Q: How does an antibody grip a site that mixes greasy side chains with acidic ones, which are costly to strip of water? The target is bacterial D-alanine--poly(phosphoribitol) ligase subunit 2.

Target: MIPEEIIRNHIAKNILFNDKGYPYSDEASFVEEGIIDSMNVMEMILFVEENFGIEVADEEIIPDNFNSVRKMADYIRRKAPVTVG

Starting antibody Fv: VH: QVQLPESGPRLVKPSETLSLTCSVSGESITTKLRLWTWIRQHPGKGLEWIGNISRTGRTFYSPSLKTRLTISIDTSKNQFYLRLNSATAADTAVYYCARGHDPFSGSLNGLHGLDVWGQGTTVTVSS VL: DIVMTQSPLSLPVTPGEPASISCRSSQSLLDKYGDNYLDWYLQKPGQSPQLLIYLASNRASGVPDRFSGSGSGTYFTLKISRVEAEDVGVYYCMQGFELPATFGQGTKVEIK

A model of the two together, with the target as the first chain:
């Protein structure tokens, strides 16, 4: 599955509690839409670290990297280890 | 439930060091994005930010106290500390520890959301 | 240092009526991502401060919906739609846009 699908499914299930899936565009701001509270974004960081096997540095926890599904997915792709074929 | 009790001597003599401990319970002091914060309140006055420390030991201090102030962290004890050298009567206050948060902006020079506070401890600096 | 100015400094209220407190900063608290680094705190008599509103408009966990925050840049407002007796105390705004974090002088809300 692509990172966007994994992120959408996590948010729909564990944050929105929405059986019908993630109802926003991948570009929608988490903070503006009330999807993620700016004080509790840490839960999303832990999810990313666990599910994608990456370490997120404190200075990388910024809206450019984490304030939408697209931004998180792009961040994950930049940080993911090179896949060995 | 996260709690932040303060502890330390309530009476400090002038020129001595004011030393306080904040014990964090209910979560790890190494939780990401936390800024472990000291705030004080002089008798009958408002709130004054003293400084904060991150889980990795990054500190910021109030400029007015910076030359006398040390904030430190001990992750193995889940505690952080306030040390204010050369105490004077002007340091008499209620001291609070509080949990704050790094800005979600990449700035290392900010603070928001002081969402858990200790009960406060009164420190009197007097002969 | 960013100076925070609250108005009014004293606010007598009648329970059931609305109340409003303003806070002005000496420079903008708005970051490049659209967040305003302005919090509101309540210190009830004999208690530690408690967070009410963070980042100008977000209610903290457990805070009743009669509390709301608004504003941007240099001017911010805390509103209580229907004041209750338990709402008495001193209200503080705080900026955390740049350290040192600074508080307003406080607004004392009391039953008249």
């Amino acid at each position: 599955m692509i990172p966007e699908e994994i992120i959408r499914n996590h948010i729909a299930k564990n944050i929105l509690f929405n059986d019908k899936g993630y109802p926003y565009s991948d570009e929608a701001s988490f903070v503006e839409e009330g999807i993620i509270d700016s004080m509790n974004v840490m839960e999303m960081i832990l999810f990313v670290e666990e599910n994608f096997g990456i370490e997120v540095a404190d200075e990388e926890i910024i809206p450019d990297n984490f304030n939408s599904v697209r931004k998180m997915a792009d961040y994950i792709r930049r940080k993911a280890p090179v896949t060995v074929g | 439930q996260v709690q932040l009790p303060e502890s330390g001597p309530r009476l400090v003599k002038p020129s001595e060091t004011l030393s306080l401990t904040c014990s964090v319970s209910g979560e790890s002091i190494t939780t990401k994005l936390r800024l472990w914060t000291w705030i004080r309140q002089h008798p009958g006055k408002g709130l004054e930010w003293i400084g904060n420390i991150s889980r990795t030991g990054r500190t910021f201090y109030s400029p007015s106290l910076k030359t006398r102030l040390t904030i430190s962290i001990d992750t193995s004890k889940n505690q952080f500390y306030l040390r204010l050298n050369s105490a004077t009567a002007a340091d008499t206050a209620v001291y609070y520890c509080a949990r704050g948060h790094d800005p979600f902006s990449g700035s290392l020079n900010g603070l928001h959301g002081l969402d858990v506070w200790g009960q406060g401890t009164t420190v009197t600096v007097s002969s | 240092d960013i100076v925070m100015t609250q108005s009014p400094l004293s606010l007598p209220v009648t329970p059931g009526e609305p109340a409003s407190i303003s806070c002005r900063s000496s420079q903008s608290l708005l970051d490049k991502y659209g967040d305003n680094y302005l919090d509101w705190y309540l210190q009830k008599p004999g208690q530690s401060p408690q967070l009410l509103i963070y980042l100008a408009s977000n209610r903290a966990s457990g805070v009743p919906d009669r509390f709301s925050g608004s504003g941007s840049g240099t001017y911010f407002t805390l509103k209580i739609s229907r004041v209750e007796a338990e709402d008495v105390g001193v209200y503080y705004c705080m900026q955390g846009f740049e350290l040192p974090a600074t508080f307003g002088q406080g607004t004392k809300v009391e039953i008249k």

A: It needs nonpolar packing alongside polar partners for the acids. All structures and outcomes here are computed, with no experimental backing. H: and L: mark the antibody's heavy and light chains, each numbered sequentially; unprefixed residues are the target's. Each trial is compared with the template, the best design so far.

Q: The first trial changes L:Tyr33 to Lys in CDR-L1. The tyrosine packs against Pro63 and Asp64 and hydrogen-bonds to the latter. What is the expected outcome?

A: Binding is likely much impaired, and no reliable complex emerges. A positive charge near Asp64 apparently cannot replace the ring here.

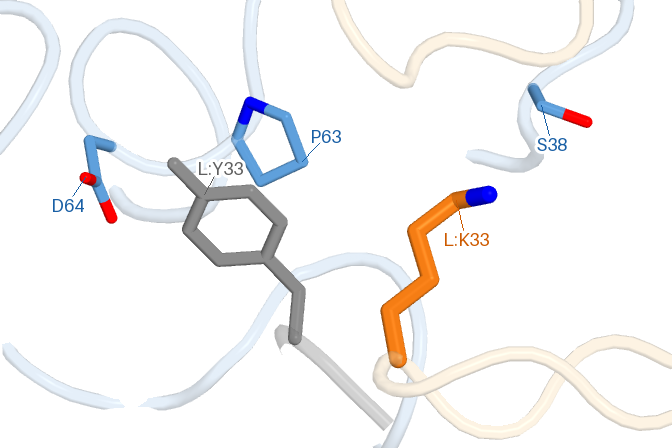
L:Tyr33 to Lys near Pro63 and Asp64, with the old side chain gray, the new orange and target residues blue. Each close-up shows one of several predicted models, with close polar atoms joined by dashes; the text goes by what most predictions agree on, which may be fewer bonds.

Q: In CDR-H3, H:His101 rests on Met39, and H:Phe104 on Val41, Ile61, Ile62, Pro63 and Phe66. Does changing H:His101 to Tyr and H:Phe104 to Met raise, lower or preserve binding?

A: It sharply lowers predicted binding, leaving the placement uncertain. Flexible methionine may fill that hydrophobic patch poorly, though either change could be responsible.

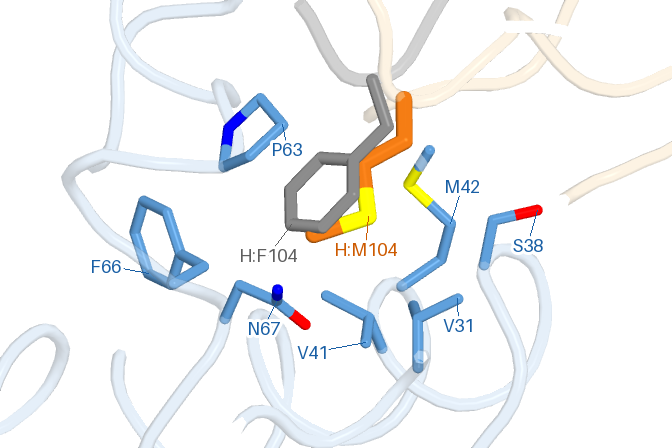
H:Phe104 to Met beside Val41, Pro63 and Phe66.

Q: Also in CDR-H3, H:Asp102 has no lasting contact, and H:Gly106 grazes Glu59, Ile61 and Ile62. Do H:Asp102 to Thr and H:Gly106 to Asn strengthen the hold?

A: Yes, predicted binding strengthens, and this becomes the template. H:Asn106 packs against Asp64 and hydrogen-bonds to its side chain and backbone, while H:Arg55 gains packing on Asp58. H:Thr102 makes no steady contact, but shedding a negative charge near an acidic target may also help.

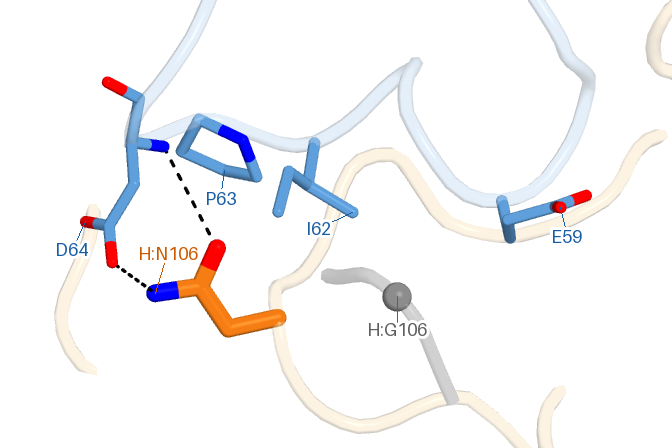
H:Gly106 to Asn near Pro63 and Asp64.

Q: H:Phe104 now also reaches Val31, Ser38 and Asn67, and L:Tyr33 leans on Pro63. What is the impact of H:Phe104 to Tyr with L:Tyr33 to Phe?

A: Computed binding strength decreases greatly, with no trustworthy pose. Burying a hydroxyl in the greasy patch may be costly, but the light chain's lost hydroxyl could matter too.

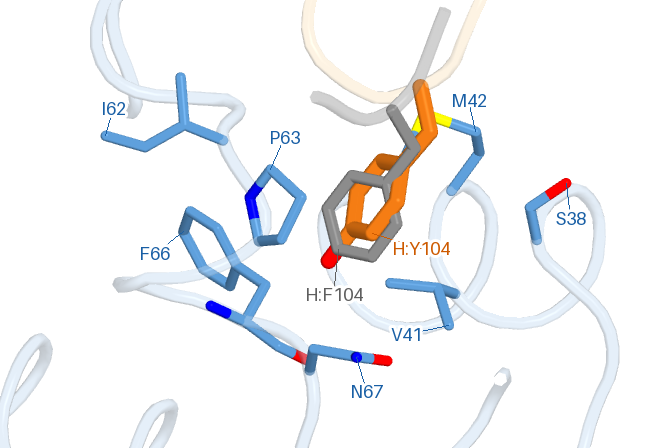
H:Phe104 to Tyr among Val41, Ile62 and Phe66.

Q: Flanking that phenylalanine, H:Pro103 brushes Ser38, and H:Ser105 brushes Ile62 and Pro63. Which way does binding move with H:Pro103 to Glu and H:Ser105 to Gln?

A: Steeply downward in the prediction, which finds no settled arrangement. Losing proline may loosen the loop, and glutamate brings an acid to an acidic surface.

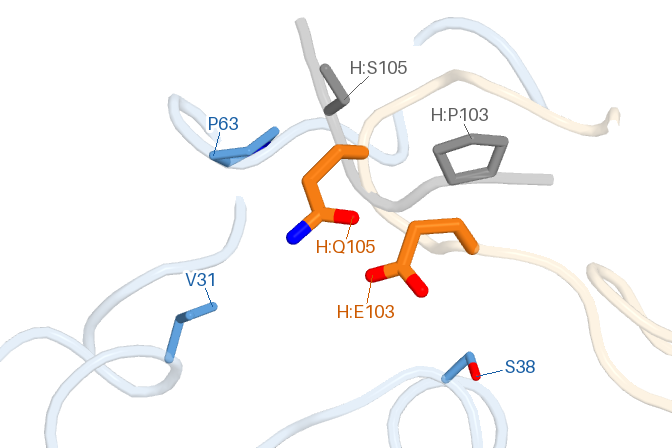
H:Pro103 to Glu and H:Ser105 to Gln near Ser38 and Pro63.

Q: What would you expect from H:Phe104 to Leu, in the hydrophobic patch, plus H:Gly113 to Ser, where CDR-H3 skims Met39?

A: Expect much weaker binding, with no dependable docking. Leucine may underfill the space, or the loop may need glycine's flexibility.

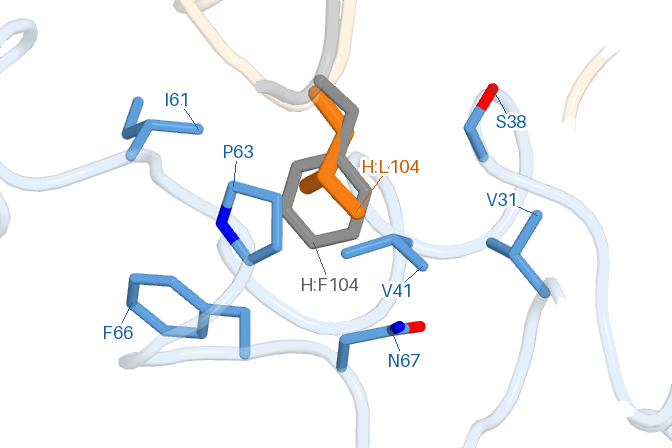
H:Phe104 to Leu near Val41, Ile61 and Phe66.

Q: L:Asp35 in CDR-L1 lightly touches Val31 and Ser38. What is the forecast for L:Asp35 to Ser?

A: Binding likely improves, and the template takes the change. Serine only grazes Val31, but H:Lys32 gains a salt bridge to Asp58. Reduced repulsion from the acidic target is a plausible reason.

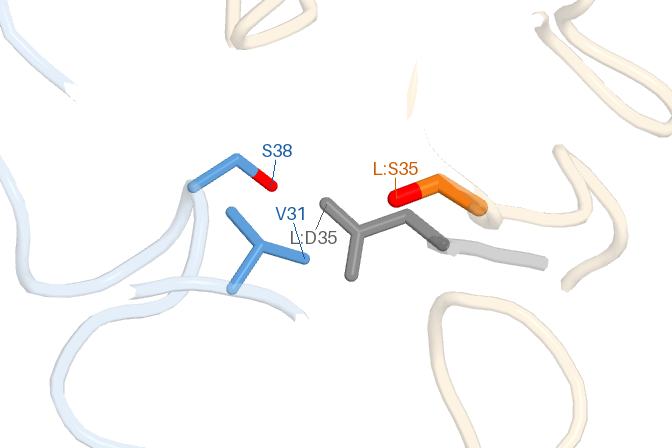
L:Asp35 to Ser beside Val31 and Ser38.

Q: H:Asn106 bonds to Asp64, and L:Ser35 sits lightly against Val31. Is binding raised, lowered or preserved by H:Asn106 to Leu with L:Ser35 to Asp?

A: It is predicted to fall a long way. Leucine makes no steady contact, the aspartate just brushes Val31, and the H:Lys32 bridge to Asp58 disappears. Losing a hydrogen bond and restoring an acid probably both hurt.

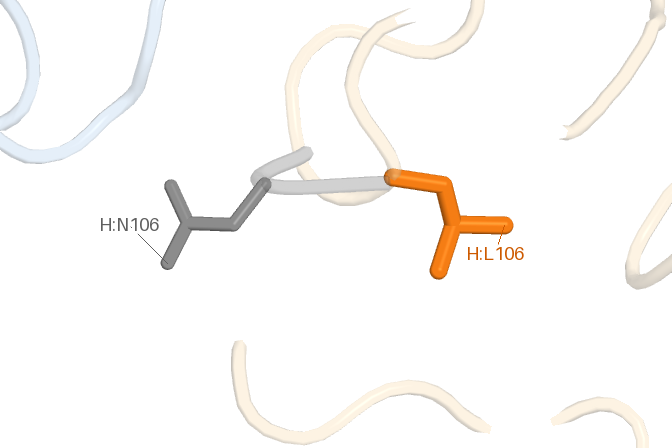
H:Asn106 to Leu, with the old binder overlaid on the new pose.

Q: Does H:Ser105 to Asn alone, at the edge of Ile62 and Pro63, tighten the grip?

A: No, modelled binding stays roughly where it was, so the template keeps serine. Asparagine remains peripheral, and new packing of H:Leu108 on Glu59 and Ile62 brings no clear benefit.

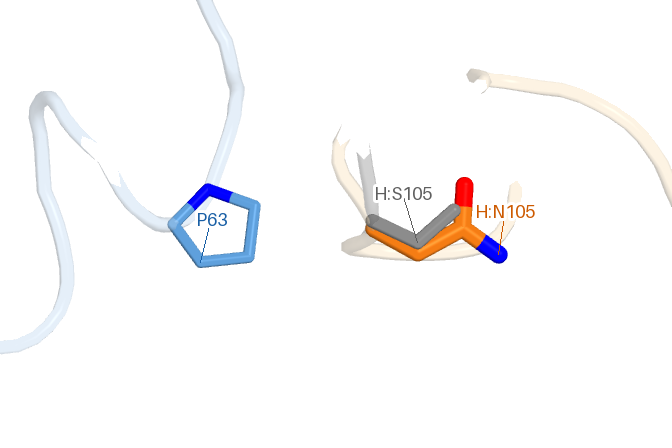
H:Ser105 to Asn beside Pro63.

Q: H:Leu33 in CDR-H1 packs against Met42 and Ile61, while H:Asn106 holds Asp64. What effect do H:Leu33 to Met and H:Asn106 to Val have?

A: Predicted binding strength decreases. Methionine keeps Ile61 and trades Met42 for Val41, valine merely skims Pro63, and H:Phe104 loses a contact with Ile36. Valine's inability to hydrogen-bond to Asp64 is a likely contributor.

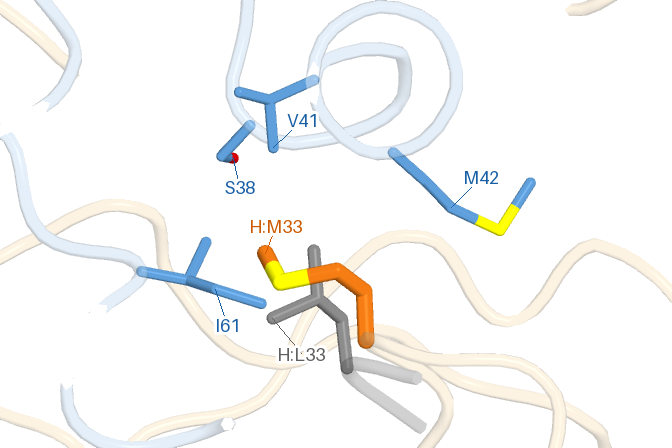
H:Leu33 to Met among Val41, Met42 and Ile61.

Q: Framework residue L:Tyr54 hydrogen-bonds to Asp37 and lies against it and Met39; H:Phe104 occupies its usual patch. Where does binding go with H:Phe104 to Asp and L:Tyr54 to Asn?

A: Far downward, by prediction, with no credible complex. Both rings are gone, and a carboxylate among hydrophobic residues should be especially unfavorable.

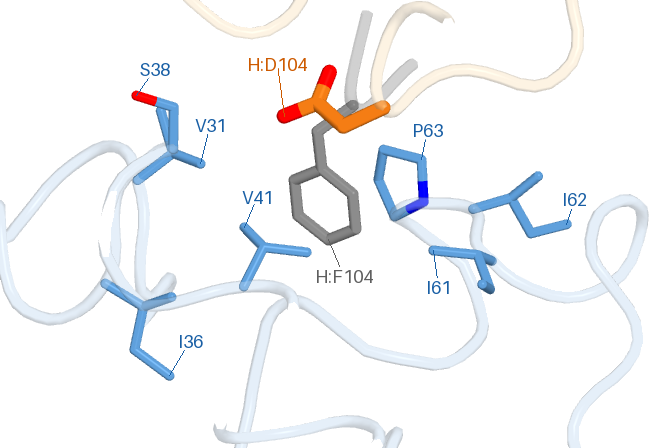
H:Phe104 to Asp near Val31, Ile36 and Val41.

Q: H:His112 in CDR-H3 hydrogen-bonds to Ser38 and packs against it and Met39. L:Ala60 in CDR-L2 has no stable contact. What should follow from H:His112 to Asn with L:Ala60 to Trp?

A: Expect stronger binding, probably, and both join the template. Asparagine keeps the Ser38 bond but gives up the packing, while tryptophan reaches Met39. Its broad ring may cover the methionine better, though neither change is tried alone.

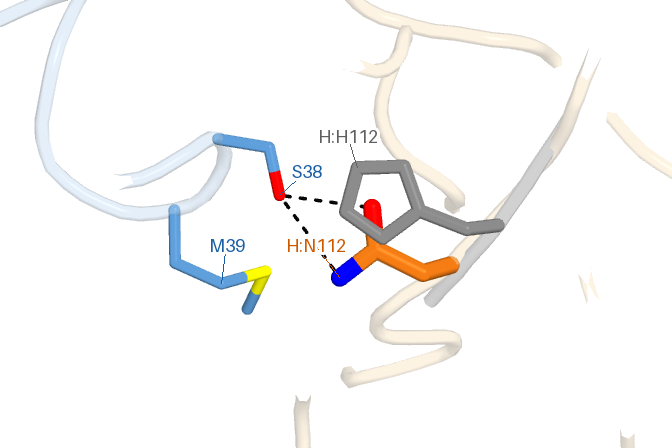
H:His112 to Asn beside Ser38 and Met39.

Q: H:Ser105 still skirts Ile62 and Pro63, and L:Tyr33 rests on Pro63. What is the outlook for H:Ser105 to Asn with L:Tyr33 to Arg?

A: Binding is likely improved, and both carry forward. Arginine packs against Val31 and Pro63, H:Leu108 against Ile62, and H:Asn112 against Ser38. H:Asn105 stays peripheral and was neutral earlier, which points toward arginine. Its flat guanidinium may replace a ring better than lysine does, although lysine was tried on a different template.

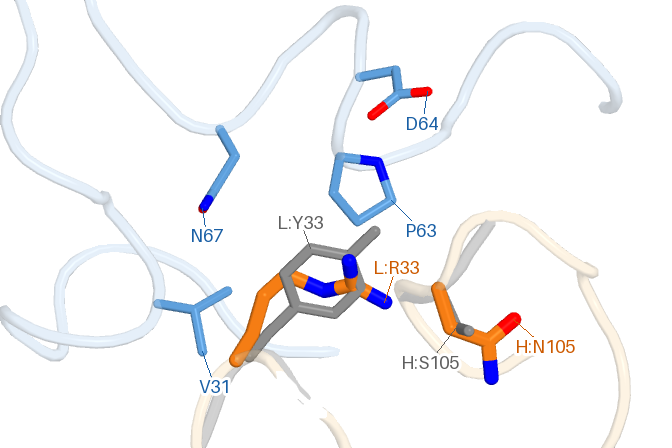
L:Tyr33 to Arg and H:Ser105 to Asn near Val31, Pro63 and Asp64.

Q: H:Leu33 touches Ile61, as does H:Phe104 within its patch. Do H:Leu33 to Trp and H:Phe104 to Trp raise, lower or preserve binding?

A: They lower predicted binding drastically, and no convincing pose remains. Two bulky rings may overcrowd the area around Ile61.

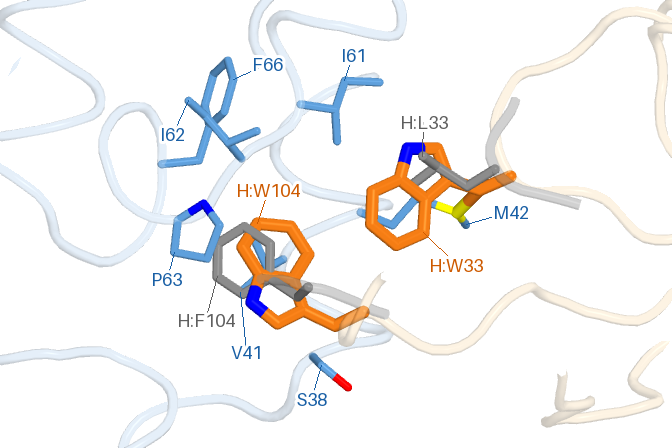
H:Leu33 to Trp and H:Phe104 to Trp around Val41, Ile61 and Phe66.

Q: L:Arg33 contacts Val31 and Pro63, and L:Tyr54 contacts Asp37 and Met39. Do L:Arg33 to Phe and L:Tyr54 to Glu strengthen binding?

A: No, computed binding gets weaker. Phenylalanine keeps arginine's contacts, while glutamate bonds to Ser38 in place of tyrosine's partners. H:Leu33 gains a backbone hydrogen bond to Asp58, but H:His101 and H:Asp115 leave Met39, and H:Asn112 stops packing on Ser38. An acid near Asp37 may unsettle this side of the interface.

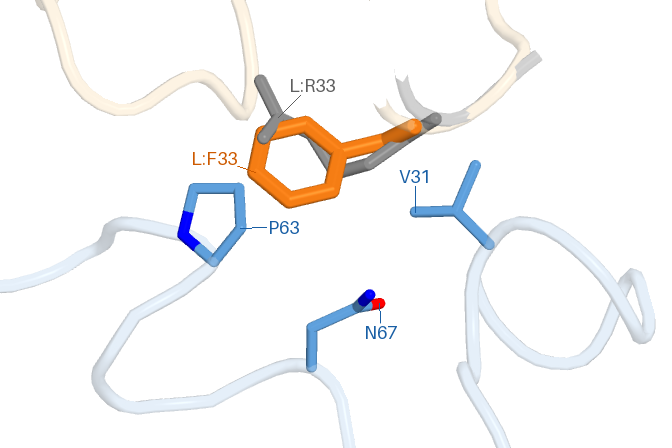
L:Arg33 to Phe near Val31 and Pro63.

Q: What is the impact of L:Tyr54 to Leu alone, at that same Asp37 and Met39 contact?

A: Modelled binding strength decreases. Leucine retains Met39 but loses Asp37, as does neighboring L:Leu55. Hydrophobic packing alone seems insufficient without tyrosine's reach and hydroxyl.

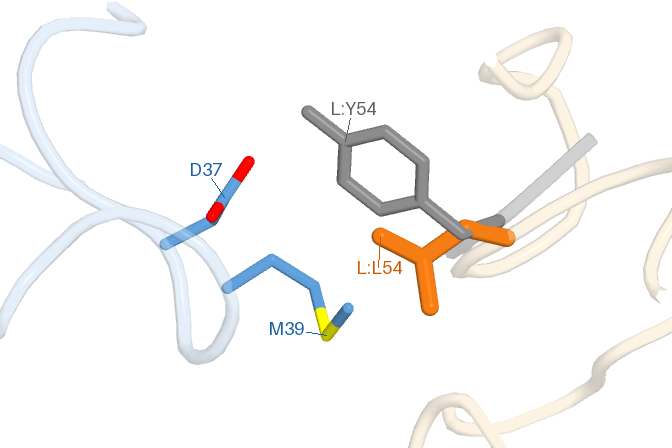
L:Tyr54 to Leu beside Asp37 and Met39.

Q: H:Lys32 in CDR-H1 forms salt bridges with Glu49 and Asp58, bonds to the Val56 backbone and packs against Met42. H:Asn105 grazes Ile62 and Pro63. Which direction does binding take with H:Lys32 to Val and H:Asn105 to Tyr?

A: Sharply downward in the prediction, with no reliable placement. Valine cannot make lysine's polar interactions, and tyrosine may also crowd the loop.

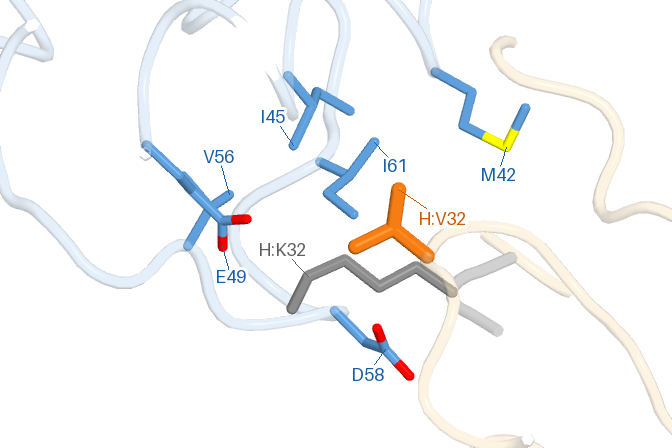
H:Lys32 to Val near Glu49, Val56 and Asp58.

Q: Which design is best overall?

A: The template carrying H:Asp102 to Thr, H:Ser105 to Asn, H:Gly106 to Asn, H:His112 to Asn, L:Tyr33 to Arg, L:Asp35 to Ser and L:Ala60 to Trp. Its interface is confidently modelled, and its predicted binding far exceeds the starting design's.

Final design: VH: QVQLPESGPRLVKPSETLSLTCSVSGESITTKLRLWTWIRQHPGKGLEWIGNISRTGRTFYSPSLKTRLTISIDTSKNQFYLRLNSATAADTAVYYCARGHTPFNNSLNGLNGLDVWGQGTTVTVSS VL: DIVMTQSPLSLPVTPGEPASISCRSSQSLLDKRGSNYLDWYLQKPGQSPQLLIYLASNRWSGVPDRFSGSGSGTYFTLKISRVEAEDVGVYYCMQGFELPATFGQGTKVEIK

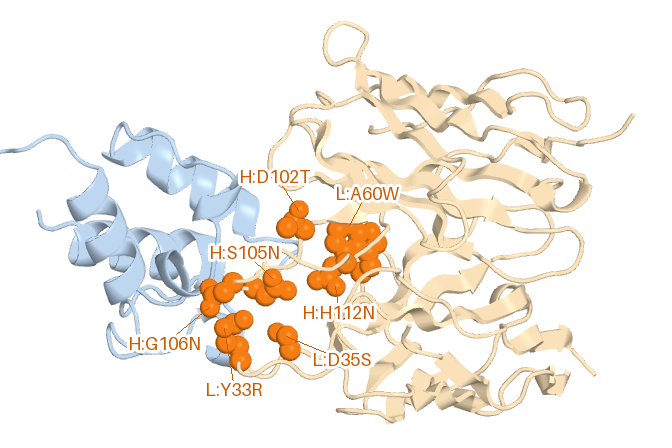
The final complex, with the target pale blue, the binder pale orange and changed side chains as orange spheres.

Q: What does this target want from a binder?

A: The predictions favor phenylalanine at H:104, in the patch around Val41, Ile61, Pro63 and Phe66. Every replacement fares badly, though always alongside another change. Around it, they favor polar partners for the acids: H:Lys32 for Glu49 and Asp58, H:Asn106 for Asp64, and L:Tyr54 for Asp37. The favored combinations also put L:Arg33 against Val31 and Pro63, L:Trp60 on Met39, and H:Asn112 at Ser38, with neutral serine at L:35.

They argue against adding acids near the interface, swapping those polar partners for purely hydrophobic side chains, and crowding the central patch.